# Mutating a minibinder against a Phytophthora protein

The target is an endonuclease/exonuclease/phosphatase domain-containing protein from Phytophthora, possibly just one domain of it.

Target sequence: MRYASLLATALTVAALDETLGASCHVTPLLKVMSFNLRTSIANDPCPSGCWEQRKWRTKQLVEKYQPDLIGTQEGAPDQIQFFQDQLLFASTGDCAGDCQWNERNSIFYKADRWELLETSTFALVLFIS

Starting binder sequence: GPKKFDPDEIVADVLEEIPNATFIEIVVAKPRDPADLDREVYAANIYVEDSDGNTHPAIIVSQ

A model of the two together, with the target as the first chain:
Amino acid sequence: MRYASLLATALTVAALDETLGASCHVTPLLKVMSFNLRTSIANDPCPSGCWEQRKWRTKQLVEKYQPDLIGTQEGAPDQIQFFQDQLLFASTGDCAGDCQWNERNSIFYKADRWELLETSTFALVLFIS
Amino acid sequence: GPKKFDPDEIVADVLEEIPNATFIEIVVAKPRDPADLDREVYAANIYVEDSDGNTHPAIIVSQ
């Protein structure tokens, strides 16, 4: 199913790796990845769940698909630093909501290829049942 | 120059399509090399809360 608007095409993306929480969307002009990082602060057990091991699979996946932009979720500071140091992305994004664990929903981009014009963060109120 | 994106309008469009979004992070950018693309694009990184209280990611990009 596709979501569309006058300014945007809302798209359902195929999951690339459900264990890593990654999916990818490609338009003729842009390759975009959505990637839930699963915060390192959760302290998931090694070897399969811990960030110290998962980060290498994350790197392999990102390098394979070469996305222009990556929308990420649950990023802790060490995970954001990994994207900056090992994958050479710039990052944008503010703490989501209460900043409880200093988690961010960062968007990553290559600063040598992309000029960042504007960033905005909106925390919204939802109807909760 | 070419079309400019306004984050407030993007949020309105997102909420029309995904009214239960709880968080929206927006970047507006353009390629430094106009040979790649000579216009602005945006990406919206979205959290969505369903009726059971579970949170799901979504992403919307400009065409």

Every structure and binding outcome here comes from computation rather than laboratory measurement.

1. What happens when the binder's strands receive I to E at position 24, R to Y at position 32, Y to K at position 42 and E to R at position 49? The candidate is predicted to destabilize the complex greatly, so the starting binder remains the working design. Originally, binder I24 rests against target F122, and binder R32 hydrogen-bonds to the backbone of target A111 and W114. Disturbing either could be costly, but the candidate cannot be placed reliably, and no single mutation can be blamed.

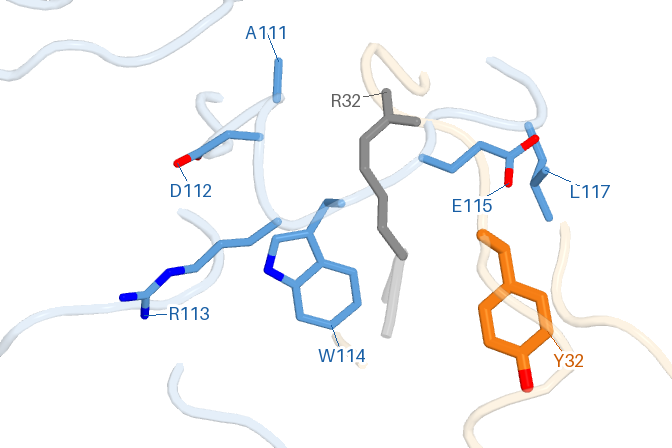
R to Y at position 32 is shown near target A111 through E115, with the old side chain gray, the new one orange and target residues blue. Each close-up shows one of several predicted models, with close polar atoms joined by dashes; some don't hold up in repeat predictions, and the text doesn't count them.

2. Does E to Y at position 9, in the binder's helix, matter? It is predicted to stabilize the complex and joins the working design. Neither side chain touches the target steadily, so direct contacts do not explain the gain. Elsewhere, binder E25 and the backbone of binder I26 gain hydrogen bonds to target T119, and binder R39 meets target P28, suggesting an indirect effect.

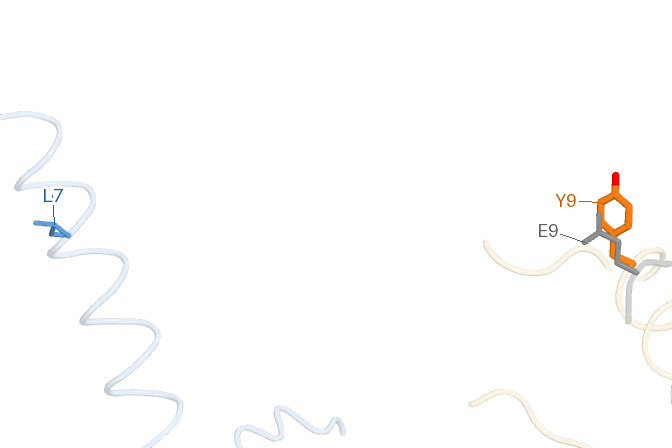
E to Y at position 9 is shown with target L7.

3. How does K to H at position 30, in the binder's first strand, fare? Predicted stability is essentially unchanged, and the working design keeps lysine. Histidine preserves the backbone hydrogen bond to target E115 and the packing against target E115 and L117, but gives up the salt bridge to E115. That charge pair seems to contribute little.

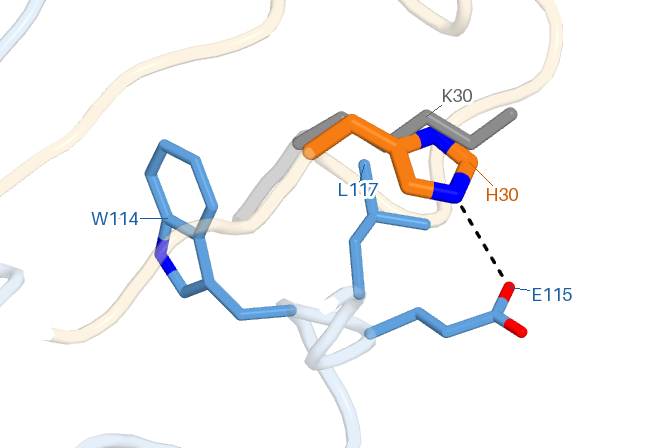
K to H at position 30 appears beside target W114, E115 and L117.

4. What follows from A to E at position 35, in a binder loop? The mutation is predicted to destabilize the complex and is dropped. Neither residue has a lasting target contact, yet the hydrogen bonds to target T119 and the salt bridge from binder K30 disappear. Candidate 3 loses these too without a penalty, so the contacts leave this result unexplained.

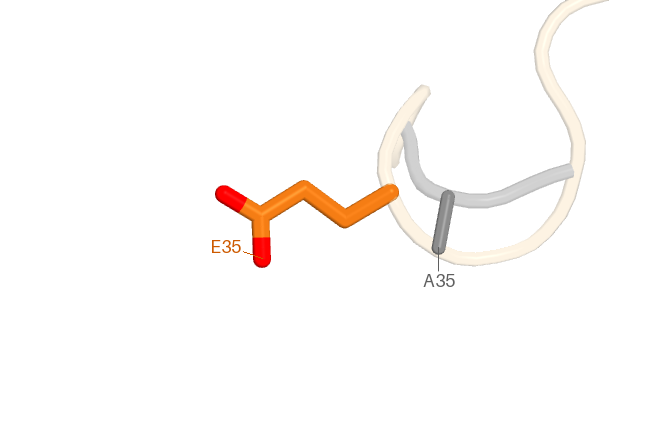
A to E at position 35 is shown with no target residue close enough to draw.

5. What is the effect of K to R at position 3, in a loop, with the strand mutations I to Q at position 26, V to M at position 27 and V to W at position 41? Together they are predicted to destabilize the complex, and none is kept. Binder R3 retains a salt bridge to target E118, and binder Q26 adds a hydrogen bond to target S120. Binder M27 newly reaches target T92 and Y109, and binder W41 reaches target L69. However, binder P7, R39 and V61 lose packing, so the larger side chains may gain local contacts at the expense of the wider fit.

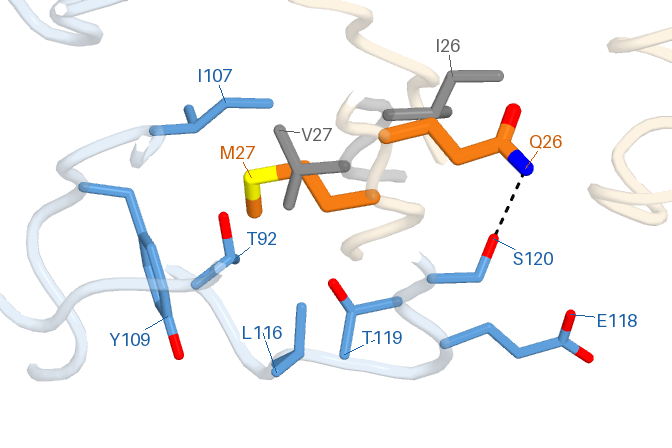
V to M at position 27 and I to Q at position 26 appear with target T92, I107, Y109 and S120.

6. How does the complex respond to E to H at position 25, A to S at position 29, D to N at position 36 and I to V at position 59? Strong destabilization is predicted, and the working design stands. In its strands, binder E25 hydrogen-bonds to target T119 and T121, and binder I59 lies against target V32 and S34. Binder A29 and the loop residue D36 only graze the target. This makes positions 25 and 59 the likelier causes, though the candidate yields no dependable structure to check.

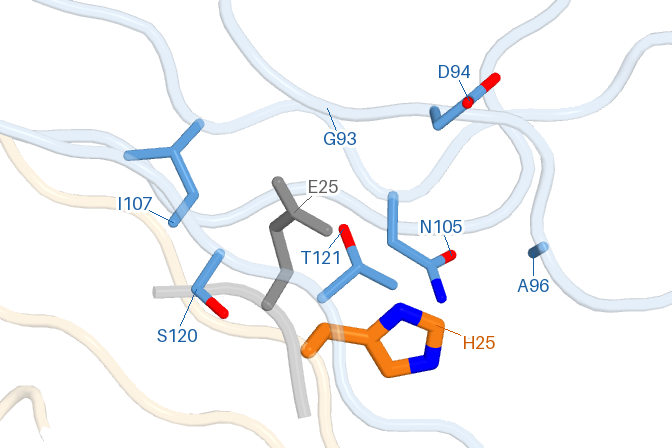
E to H at position 25 is shown among target G93, N105, I107 and T121.

7. What does R to F at position 39, in the binder's second strand, do? This mutation alone is predicted to destabilize the complex severely and is discarded. Arginine lies along target loop residues T27 and P28, whereas phenylalanine contacts target L29, and the binder's hydrogen bonds to target T119 vanish. A flexible, polar side chain may suit this loop better than a rigid, nonpolar ring.

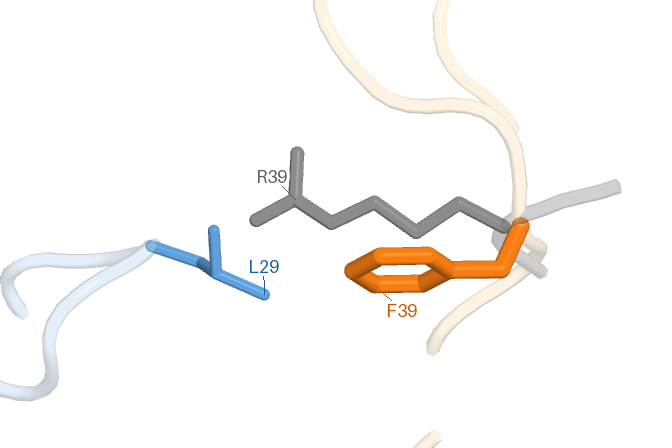
R to F at position 39 appears beside target L29.

8. Where do the strand mutations K to R at position 30, R to Y at position 32, V to P at position 41 and Y to R at position 47 lead? They are predicted to destabilize the complex greatly and are left behind. No trustworthy arrangement emerges. In the working design, binder V41 touches target L30 and W114, and binder Y47 touches target Q73 and N105. Proline lacks a backbone NH and could disrupt the strand, although replacing binder R32 or Y47 might matter as much.

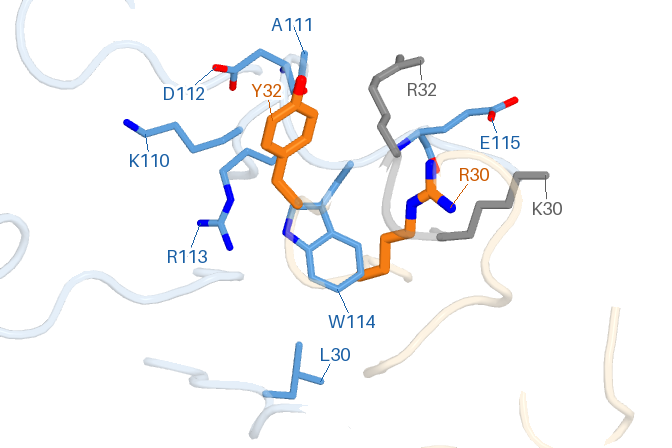
R to Y at position 32 and K to R at position 30 are shown near target K110 through E115.

9. What comes of R to A at position 32, D to R at position 36, V to M at position 41 and N to D at position 45? A large destabilization is predicted, so the working design is unchanged. Binder N45, in the second strand, normally hydrogen-bonds to target Q73 and the backbone of target T72 and N105. Aspartate cannot donate hydrogen bonds as that amide does, and alanine lacks the reach of binder R32. Both explanations are tentative, since the candidate's position on the target is uncertain.

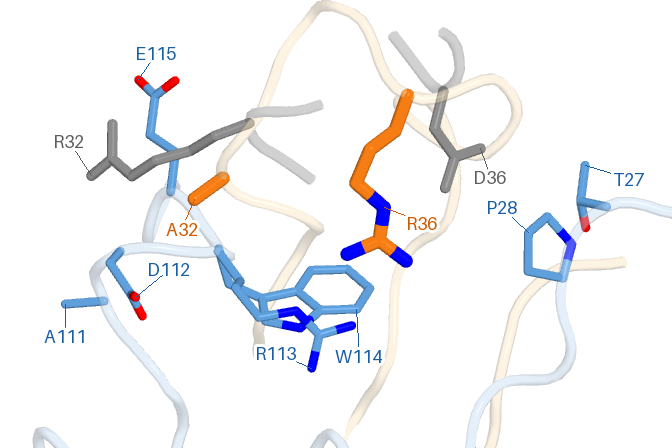
R to A at position 32 and D to R at position 36 appear with target T27, P28 and A111 through E115.

10. Suppose the first strand takes F to Q at position 23, E to Q at position 25, V to I at position 27 and A to I at position 29: what results? The set is predicted to destabilize the complex and is not adopted. Both glutamines hydrogen-bond to target N105, and both isoleucines reach target L69. Lost are the contacts of binder F23 with target A96 and A123, the bonds from binder E25 to target T119 and T121, and the packing of binder L15 and I24 against target F122. The new contacts apparently fail to compensate.

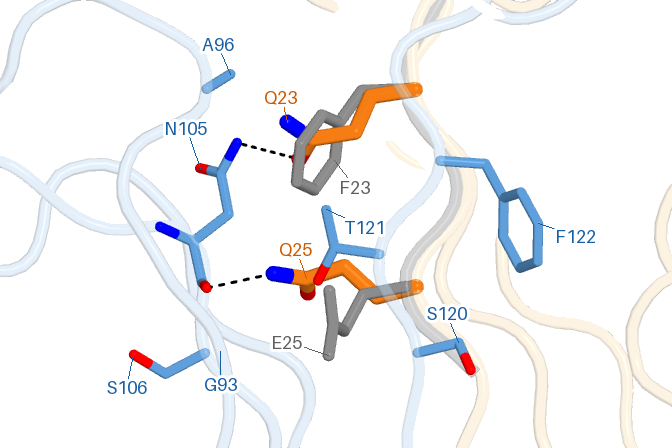
E to Q at position 25 and F to Q at position 23 are shown with target A96, N105 and T121.

11. What about V to I at position 11, in the helix, plus I to Q at position 26, V to K at position 27 and V to I at position 61, in the strands? This candidate is predicted to destabilize the complex sharply and is set aside. Binder I11 and I61 keep their contacts with target F122 and V32, respectively. Binder Q26 adds a hydrogen bond to target S120, and binder K27 bonds to target T92 and T119. Lysine, however, brings a charge beside hydrophobic target I107 and L116, which may cost more than those bonds repay.

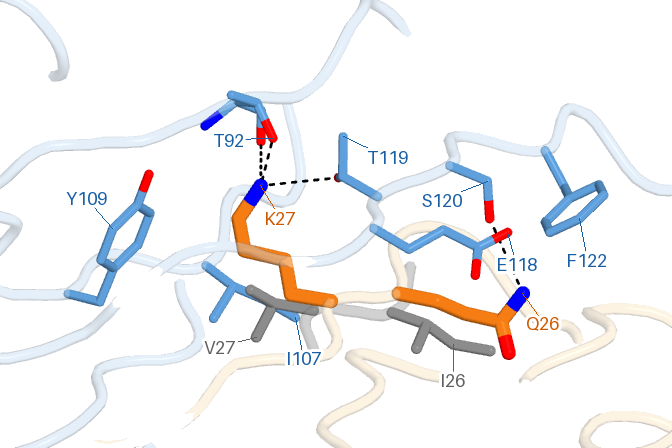
V to K at position 27 and I to Q at position 26 appear among target T92, I107, T119 and S120.

12. How does P to V at position 31, in the first strand, turn out? It is predicted to stabilize the complex and enters the working design. Valine keeps proline's contact with target W114 and adds target L116. The strand pairing also slides by two residues: binder T22 now pairs with target L126 instead of L124, and binder V28 with target S120 instead of L117 and E118. Binder K3 loses its salt bridge to target E118. Valine favors extended strands and restores a backbone NH, which plausibly permits the new alignment.

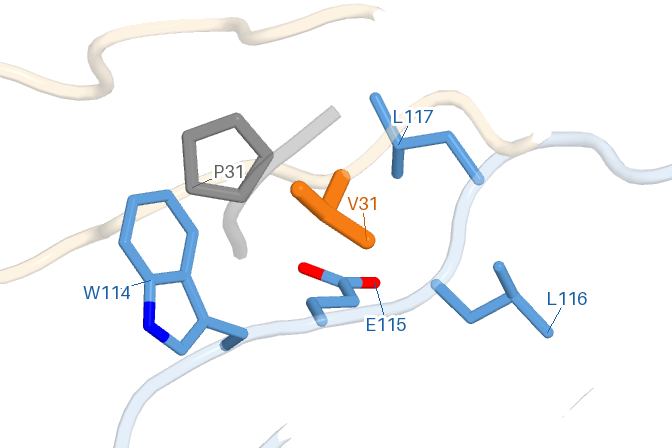
P to V at position 31 is shown beside target W114 through L117.

13. Does P to A at position 57, in the third strand, make a difference? The complex is predicted to be about as stable as before, and the working design stays as it is. Both residues lie against target Q73, suggesting that this contact does not need the proline ring.

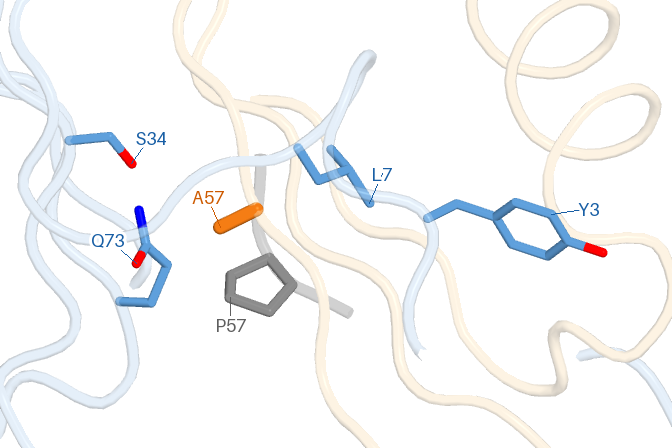
P to A at position 57 appears with target Y3, L7, S34 and Q73.

14. What does N to D at position 20, in a binder loop, bring? It leaves predicted stability about level and is not retained. Neither residue engages the target consistently, which probably explains why the added charge is tolerated.

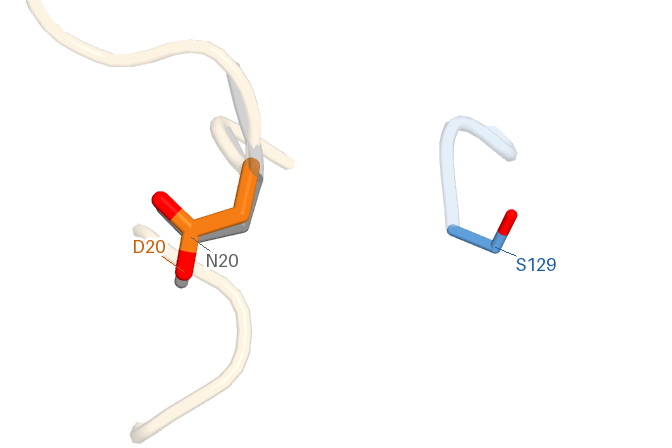
N to D at position 20 is shown with target S129.

15. How do V to M at position 28, K to H at position 30, P to L at position 34 and P to A at position 57 act together? They are predicted to stabilize the complex, and all pass into the working design. Binder positions 28, 30 and 57 keep their contacts. In the loop, binder P34 only brushes target R113, whereas L34 forms a backbone hydrogen bond with it and nestles against target R113, W114 and E115. Binder R39 also gains a bond to the backbone of target L29. Leucine may help by extending the backbone pairing, though it is never tested alone.

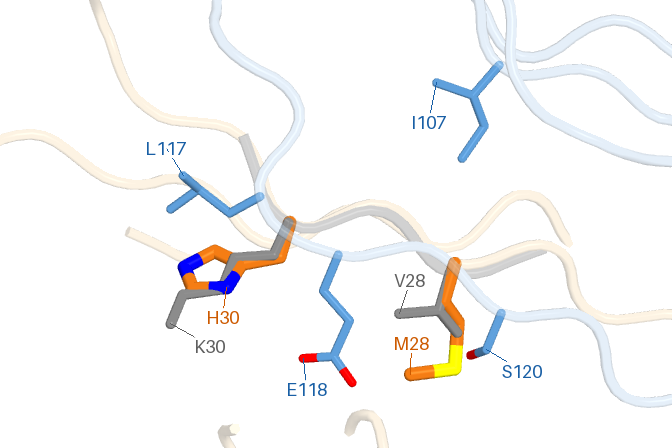
K to H at position 30 and V to M at position 28 appear with target I107, L117, E118 and S120.

16. What happens with E to R at position 17, F to K at position 23, M to L at position 28 and L to K at position 34? Predicted stability hardly moves, and the working design is retained. Binder position 17, in the helix, has no steady contact either way. Binder K23 loses phenylalanine's packing against target G97, A123 and V125, while binder L28 gains target F122. Binder K34 keeps the backbone bond to target R113 and adds a bond to the backbone of target A111. Gains and losses may cancel.

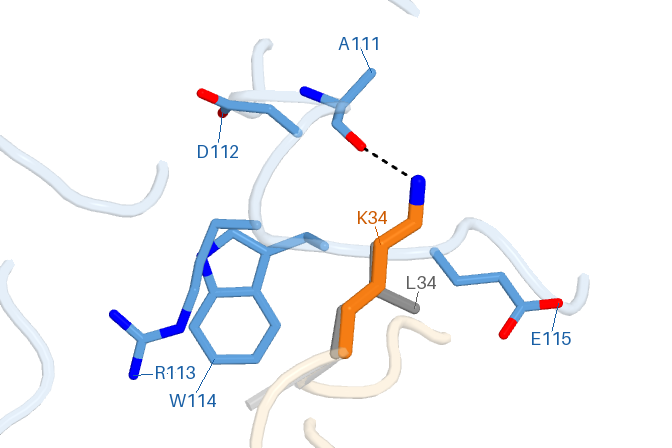
L to K at position 34 is shown beside target A111 through E115.

The best design overall is candidate 15, predicted to form a far more stable complex than the starting binder. It carries E to Y at position 9, V to M at position 28, K to H at position 30, P to V at position 31, P to L at position 34 and P to A at position 57.

Final binder sequence: GPKKFDPDYIVADVLEEIPNATFIEIVMAHVRDLADLDREVYAANIYVEDSDGNTHAAIIVSQ

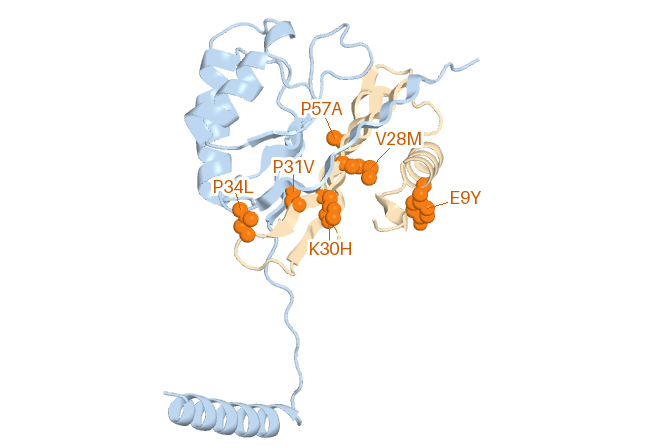
The whole final complex shows the target in pale blue and the binder in pale orange, with side chains that differ from the start as orange spheres.

The predictions favor a binder whose residues 22 to 34 pair, backbone to backbone, along target R113 to L126. Valine is preferred to proline at binder position 31, and either leucine or lysine supports the backbone bond at position 34. Binder positions 28 and 30 also bond through the backbone and accept some variety.

Around that strand, the modelled interface uses hydrophobic side chains: binder V11 against target F122 and L124, binder V27 against target I107, binder V41 against target L30 and W114, and binder I59 and V61 against target V32. Polar binder residues supply hydrogen bonds, with E25 reaching target G97 and N105, R39 reaching target P28 and L29, and N45 reaching target Q73 and nearby backbone.

The clearest thing to avoid is phenylalanine in place of binder R39, followed by glutamate at position 35. Evidence from combined mutations, all before the strand slides, also cautions against charge at binder positions 24 and 27, extra bulk at 27 and 41, proline at 41, and replacing E25, R32 or N45.